Designing an antibody Fv against a clostridial DUF5071 protein

A tryptophan on a loop, flanked by an asparagine and a proline, is the landmark of this site on the target, a DUF5071 domain-containing protein from Clostridia. All structures and binding effects described here are computed, not measured.

Target sequence: MTSLRDLIPKHKFDNSTIDQLCKLIDNEIEPIIFDLLKWLQDYNWPIAKDILPVVVLHQSIAMPHILTILQGNDIMWKYWVIKLMIPYLIYPNKQLVKSELERLSSLEIINEDIREIVNLSKDSLHFTIPDKHN

Starting Fv: VH: QVQLQQPGAELVKPGASVKLSCKASGYNITSNDLNWVKQRPGQGLEWIGNIHPGLDITNYNERFKSKATLTVDTSSSTAYMQLSSLTSDDSAVYYCARESHFPTPKYYWGQGTLVTVSA VL: EIVMTQAAPSVPVTPGESVSISCRSSKSLLYSDGYSYLYWFLQRPGQSPQLLIYRASNRASGVPDRFSGSGSGTAFTLRISRVEAEDVGVYYCLQDKEPPYTFGAGTKLELK

Here is the predicted structure of the unmutated complex.
């Protein structure tokens, strides 16, 4: 019998459980959604490309963890979550991250890594504005 | 700045064990896998294994599975590789290395620890 | 285990000329995302390795454009145009598509 935790990929090329993950509803996937988000720590990992649609689909239960990531100390994880997920959040969820993007865009630039997150956060603030047709 | 700091040398006796350290700074050690690589003097590179502390995943090259044990102490941001039952074949430089994709791929290497196994 | 073969143990070159270094894998390094998971490193004398090329053809940050990678699947080439003295060292290919990750034996670039 497959436990829910057995569905978490075991290495950066392990796509063996993606089809099963795609069948889960919010309540079923919630206990492992944070562990799935850990596979977005480096988008160089091929599995991250398969995980991204899963965590975006379940964004309502992922949002508390996304906020935790943006408030935490893992700069590379923040970068990939902002770059890969923010554009695909529904508008109410884009509003939940607005203050964190504002905070990150205002950090003192003390190295190249901070510069990257500051610039990405500034660029990503446009997603918190309602879509316009121009 | 990402840095991986390793001690320069270890002198050990045959049959003993040694625990090599790799201190990470400039990033969260739980955020990505950390690789260990062996290089015998004047020879090529061999991958020993890696560890992803955040997911609690360790992968070993089968040739090193009975030789090496990889661990991480996240509170000290230090990775360890223990080498057991040392022989002269274990005399080599041992590197820790990390790949990251932020915003483009980079590969960070420690300076290596020279392990010399001598009676 | 994927065997990585660099057939030439050394390559002599005159400064200013171009050189190519070959690497072959015993199994395809092509993944379903369209990339071949092949890396090139340079190890200069007395130094740790340095990344030059990732995923067969992409230059790493800060690497001069005289370095280029090509190939897919099982056959790969690193090309260095207008070789300079700082390019001396041993060039290794690495596959990280399947554990155990494996390096080629290295190709030493020597100036004449």
């Amino acid at each position: 019998m497959t436990s829910l935790r057995d569905l978490i990929p075991k290495h950066k090329f392990d796509n063996s459980t993606i089809d099963q993950l795609c069948k889960l509803i919010d309540n079923e996937i919630e206990p492992i959604i944070f562990d799935l988000l850990k596979w977005l720590q480096d988008y160089n990992w091929p599995i991250a490309k398969d995980i991204l649609p899963v965590v975006v689909l379940h964004q309502s239960i992922a949002m508390p963890h996304i906020l935790t990531i943006l408030q935490g100390n893992d700069i590379m994880w923040k970068y990939w979550v902002i770059k890969l997920m923010i554009p695909y959040l529904i508008y109410p969820n884009k509003q939940l991250v607005k203050s964190e993007l504002e905070r990150l865009s205002s950090l003192e630039i003390i190295n190249e890594d901070i510069r990257e997150i500051v610039n990405l956060s500034k660029d990503s603030l446009h997603f918190t504005i309602p879509d316009k047709h121009n | 700045q990402v840095q991986l700091q390793q001690p320069g040398a270890e002198l050990v006796k045959p049959g003993a064990s040694v625990k090599l350290s790799c201190k990470a700074s400039g990033y969260n050690i739980t955020s990505n896998d950390l690789n260990w690589v062996k290089q015998r003097p004047g020879q090529g590179l061999e991958w020993i294994g890696n560890i992803h502390p955040g997911l609690d995943i360790t992968n070993y090259n089968e040739r090193f599975k009975s030789k090496a044990t990889l661990t991480v102490d996240t509170s000290s941001s230090t990775a360890y590789m223990q080498l057991s039952s040392l022989t002269s074949d274990d005399s080599a430089v041992y590197y820790c290395a990390r790949e990251s994709h932020f915003p483009t791929p980079k590969y960070y290497w420690g300076q290596g620890t020279l392990v010399t196994v001598s009676a | 285990e994927i065997v990585m073969t660099q057939a030439a143990p050394s390559v002599p070159v005159t400064p200013g000329e171009s050189v190519s270094i070959s690497c072959r894998s015993s199994k395809s390094l092509l993944y379903s995302d369209g990339y071949s998971y092949l890396y090139w490193f340079l190890q200069r004398p007395g130094q740790s390795p340095q990344l030059l090329i990732y995923r067969a053809s992409n230059r790493a940050s800060g690497v001069p454009d005289r370095f280029s990678g090509s190939g897919s699947g099982t056959a790969f080439t690193l090309r260095i145009s207008r070789v300079e003295a700082e390019d001396v060292g041993v060039y290794y290919c690495l596959q990280d598509k399947e554990p155990p990750y494996t390096f080629g034996a290295g190709t030493k670039l020597e100036l004449k």

HC and LC mark residues of the antibody's heavy and light chains, and unmarked residues belong to the target. Numbering is sequential along each chain. Each candidate is made from, and compared with, the template, meaning the best design so far.

1. Q: What do HC I57V and LC D33S do together? A: The candidate is predicted to bind more weakly. In CDR-H2, the shorter HC Val57 still rests against Lys10. In CDR-L1, LC Asp33 grazes Pro46 and Lys49, whereas serine lies against Lys49. Losing a negative charge near that lysine may matter, but neither change is tested alone.

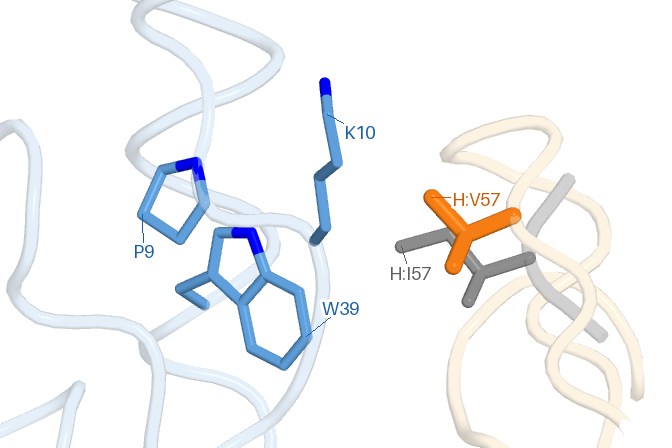
HC I57V near Pro9, Lys10 and Trp39, with the old side chain gray, the new one orange and target residues blue. Here and below, any dashes link polar atoms that lie close in one sampled model; the text follows the consensus of the predictions, so the two can differ.

2. Q: Does removing a hydroxyl through LC Y39F matter? A: Predicted binding is about the same, and the template stays. LC Tyr39 only brushes Asn44, and phenylalanine has no lasting target contact, so the hydroxyl appears to contribute little.

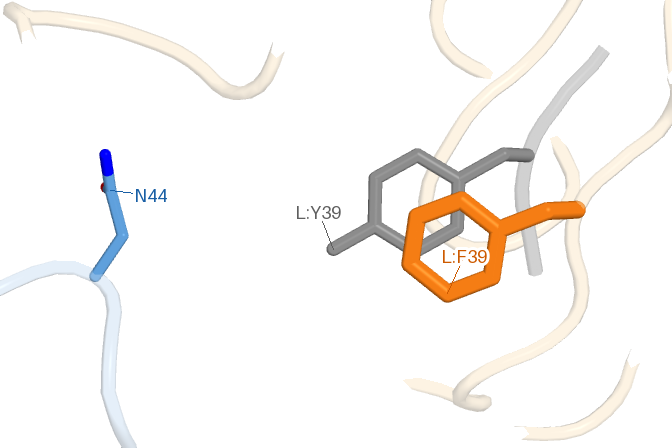
LC Y39F near Asn44.

3. Q: How does the pair HC G54S and HC H101S fare? A: It gives a better predicted binder, which becomes the template. HC Ser54 in CDR-H2 keeps glycine's backbone hydrogen bond to Lys38. In CDR-H3, HC His101 lies against Asn44 and Trp80, with backbone-mediated bonds to both and to Asp42. Serine instead hydrogen-bonds to Asp42 and stays against Asn44. A small polar group may fit this spot more easily, though either change could be responsible.

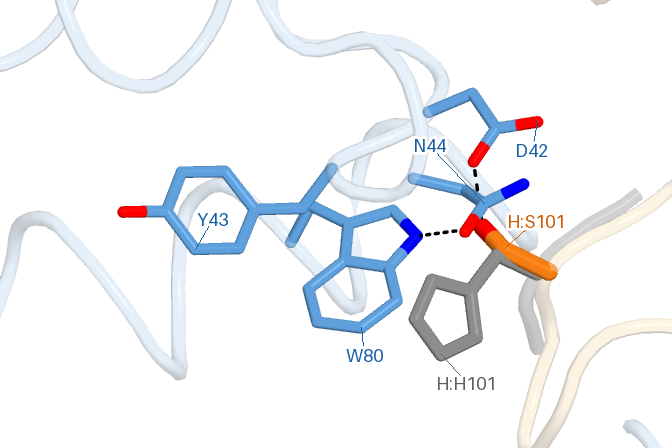
HC H101S among Asp42, Tyr43, Asn44 and Trp80.

4. Q: What follows from HC N28D with LC K97R? A: The Fv is predicted to bind more tightly, and both changes are carried forward. In CDR-H1, HC Asp28 loses asparagine's hydrogen bond to Asn73 and remains against Asp74, bringing like charges together. In CDR-L3, LC Arg97 lies on Phe13 as lysine did. Arginine's flat guanidinium group can stack on aromatic rings, but the contacts do not explain the gain.

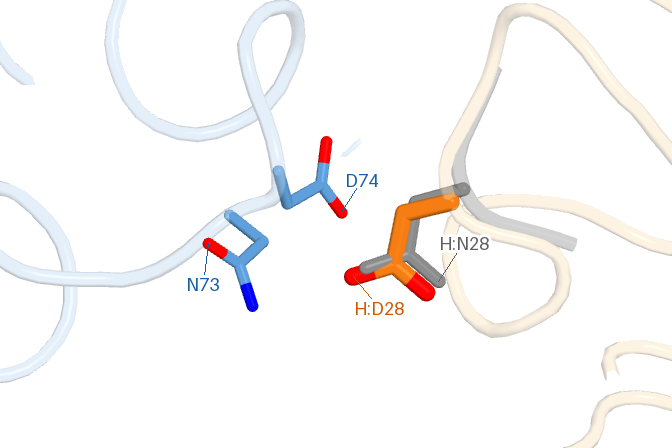
HC N28D beside Asn73 and Asp74.

5. Q: What is the effect of HC T104L plus LC R97Y? A: The result is a poorer predicted binder. HC Thr104 in CDR-H3 skims Asn44, while leucine finds no steady partner. LC Tyr97 keeps the Phe13 contact. Elsewhere, hydrogen bonds to Gln41 and Asn44 appear, but HC Asp28 leaves Asp74 and HC Pro105 leaves Asn44. The loss cannot be assigned to either change.

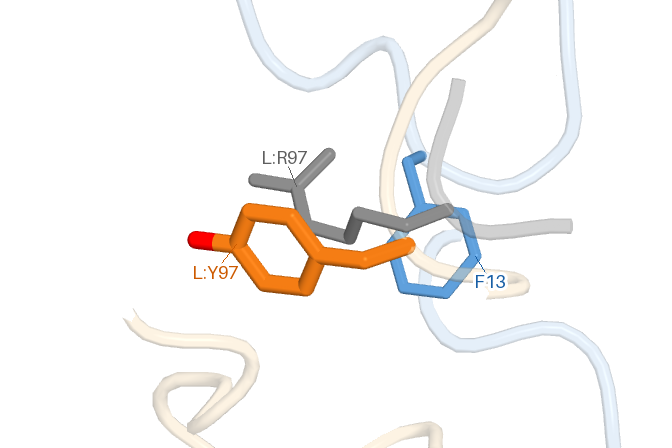
LC R97Y beside Phe13.

6. Q: How do LC Y31T and LC R97W affect the design? A: It is predicted to bind far more weakly. LC Tyr31 in CDR-L1 covers Phe13 and Pro46 and hydrogen-bonds to Asn15; threonine keeps none of this. LC Trp97, like arginine, touches Phe13. Threonine is probably too short to replace the ring, although the tryptophan may share the blame.

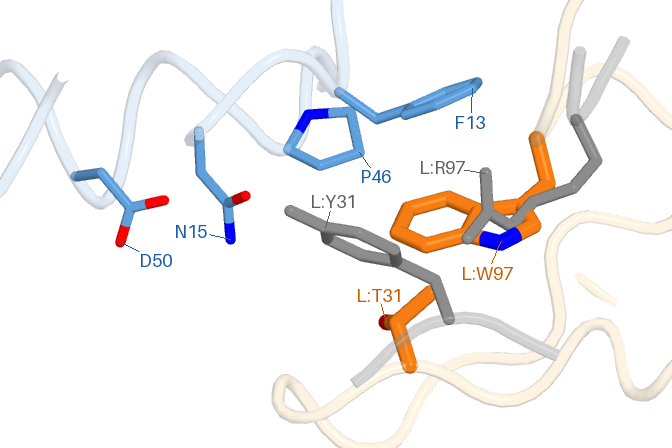
LC Y31T and LC R97W with Phe13, Asn15, Pro46 and Asp50.

7. Q: What happens when LC D33N removes a charge? A: Predicted binding is essentially unchanged, so the template keeps aspartate. Both side chains just graze Pro46. Elsewhere, HC Leu55 gains Trp45 and HC Ile57 loses Lys10. The charge seems dispensable here, which weakens the electrostatic explanation for candidate 1.

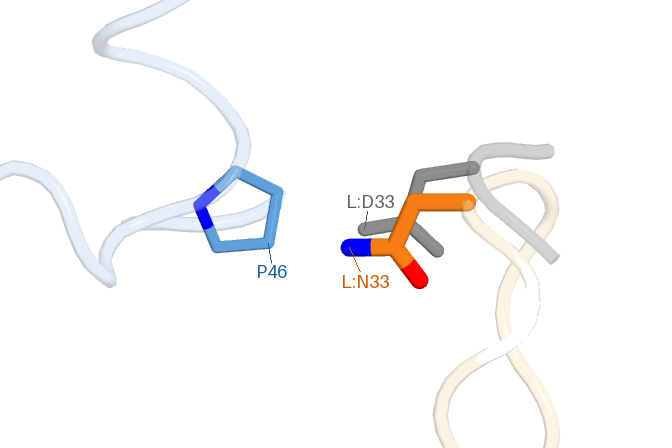
LC D33N near Pro46.

8. Q: Where does LC Y31D with LC Y101V lead? A: This candidate is a poorer predicted binder. LC Asp31 scarcely reaches Pro46 and gives up Phe13 and Asn15, while LC Arg97 also slips off Phe13. In CDR-L3, LC Val101 loses tyrosine's faint touch on Lys12. Together with candidate 6, this suggests that the Phe13 and Pro46 patch prefers a broad ring at LC 31, though neither candidate isolates that position.

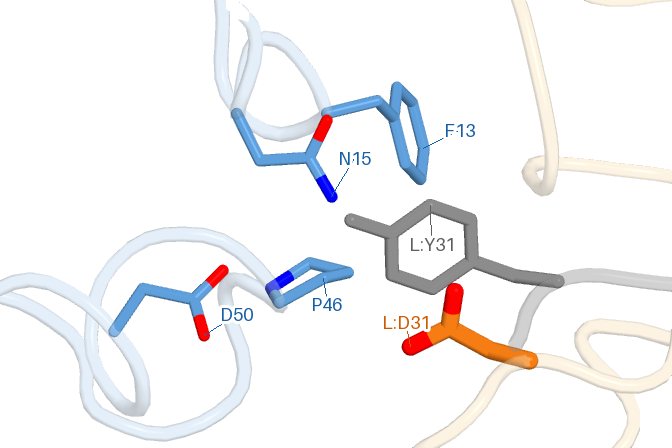
LC Y31D with Phe13, Asn15, Pro46 and Asp50.

9. Q: What comes of combining HC S54P and HC T104M? A: The combination is predicted to bind more weakly. In the current template, HC Ser54 hydrogen-bonds to Gln41 as well as Lys38. Proline retains the backbone bond to Lys38 but, lacking a hydroxyl, merely leans on Gln41. HC Met104 loses threonine's light contact with Asn44, and HC Asn32 comes away from Trp45. The missing bond or a stiffer loop could contribute.

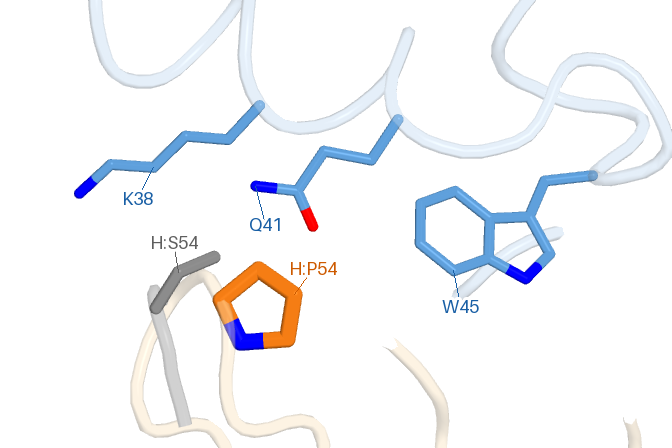
HC S54P with Lys38, Gln41 and Trp45.

10. Q: What does the added methyl of HC S100T do? A: It leaves predicted binding about level and is not kept. Serine and threonine at this CDR-H3 position both sit at the fringe of Met76, so the methyl apparently finds little to grip.

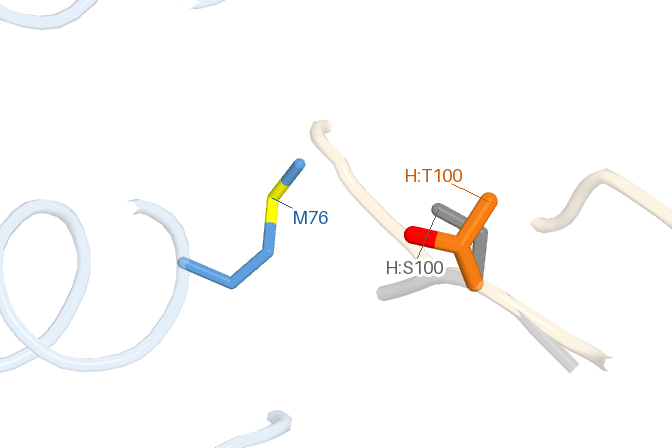
HC S100T near Met76.

11. Q: How does the site respond to HC S54R and HC S101R? A: The arginines make a poorer predicted binder. Both reach further than the serines and form salt bridges with Asp74; HC Arg54 also meets Trp77, and HC Arg101 presses on Gln41, Asp42 and Met76. However, the backbone bond to Lys38 disappears, and HC Asn32 loses its bond to Asp42 and its contact with Trp45. The long side chains may displace interactions worth more than those they add.

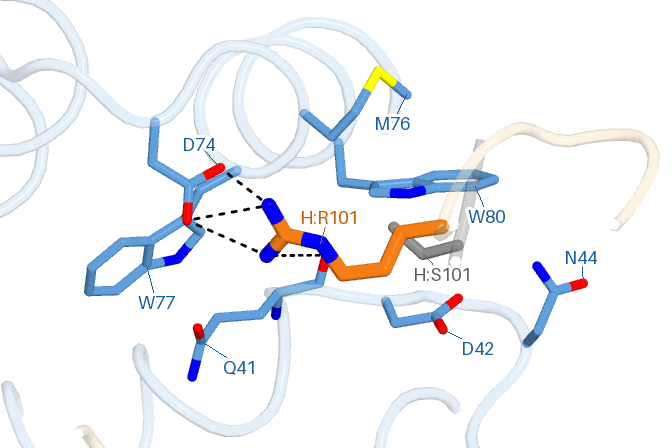
HC S101R among Gln41, Asp42, Asp74, Met76 and Trp80.

12. Q: What does HC F102L do on its own? A: The candidate is predicted to bind more tightly and becomes the template. HC Phe102 spans Met76, Tyr79, Asp113 and Glu116. Leucine keeps only Met76 but adds a backbone hydrogen bond to Asn44. Nearby, HC Ser101 settles on Met76 and HC Lys106 forms a salt bridge with Glu112. The smaller hydrophobic residue plausibly lets CDR-H3 seat better, without a ring against acidic side chains.

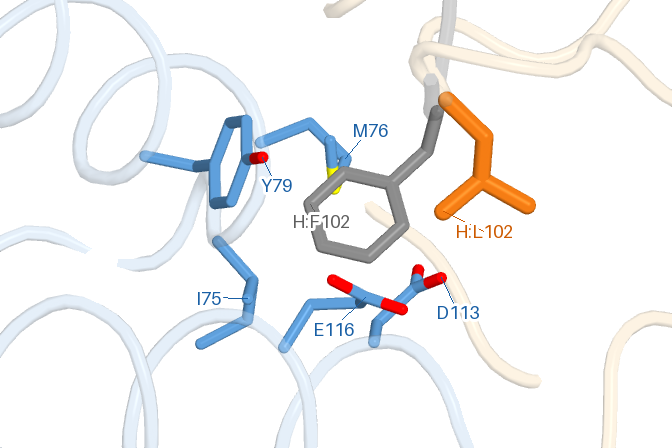
HC F102L with Ile75, Met76, Tyr79, Asp113 and Glu116.

13. Q: Does moving a branch point through HC I57L make a difference? A: The two are comparable predicted binders, and isoleucine stays. Each isomer rests on Trp39, which seems to accept either shape.

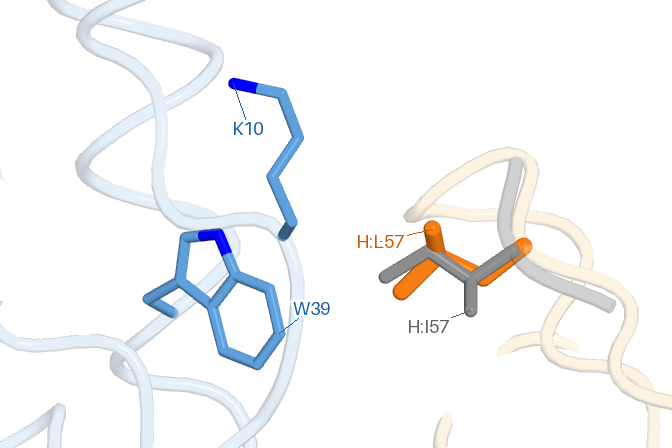
HC I57L near Lys10 and Trp39.

14. Q: What results from HC S101F with HC L102F? A: This Fv is predicted to bind more weakly. HC Phe101 trades serine's contacts with Asp42 and Met76 for packing against Asn44 and Trp80. HC Phe102 spreads over Ile75, Met76, Tyr79 and Asp113 but lacks leucine's backbone bond to Asn44. HC Pro103 leaves Tyr79 and Trp80, and the Glu112 salt bridge breaks. As candidate 12 suggests, bulk here may unseat the loop.

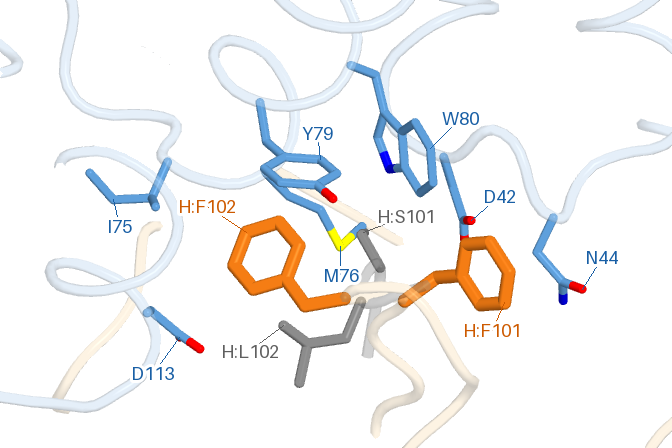
HC S101F and HC L102F with Asp42, Asn44, Met76, Tyr79, Trp80 and Asp113.

The best design is candidate 12, carrying HC N28D, HC G54S, HC H101S, HC F102L and LC K97R. It is a far better predicted binder than the starting Fv, and its interface is modelled with confidence.

Final Fv: VH: QVQLQQPGAELVKPGASVKLSCKASGYDITSNDLNWVKQRPGQGLEWIGNIHPSLDITNYNERFKSKATLTVDTSSSTAYMQLSSLTSDDSAVYYCARESSLPTPKYYWGQGTLVTVSA VL: EIVMTQAAPSVPVTPGESVSISCRSSKSLLYSDGYSYLYWFLQRPGQSPQLLIYRASNRASGVPDRFSGSGSGTAFTLRISRVEAEDVGVYYCLQDREPPYTFGAGTKLELK

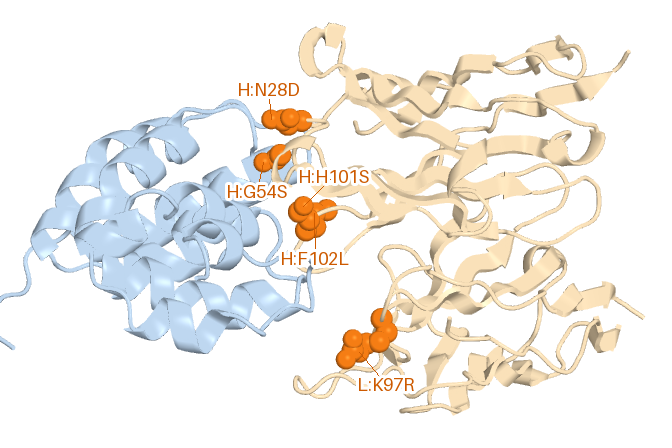
The final complex, with the target pale blue, the binder pale orange and side chains that differ from the start as orange spheres.

On the light chain, the predictions favor LC Tyr31 and LC Tyr37 over Phe13 and Pro46, with LC Arg97 on Phe13 and LC Asp96 paired with Lys12. On the heavy chain, they favor small polar residues at HC 54 and HC 101, and leucine over phenylalanine at HC 102, the only gain traced to a single change. In that arrangement, HC Asn32 bonds to Asp42, aliphatic HC Leu55 and HC Ile57 cover Trp39, HC Pro103 meets Tyr79 and Trp80, and HC Lys106 reaches Glu112.

The predictions disfavor short replacements for LC Tyr31, aromatics at LC 97, proline or arginine at HC 54, bulky residues at HC 101 and larger hydrophobic ones at HC 104, although all these warnings rest on paired changes. Conservative changes at the rim make little predicted difference.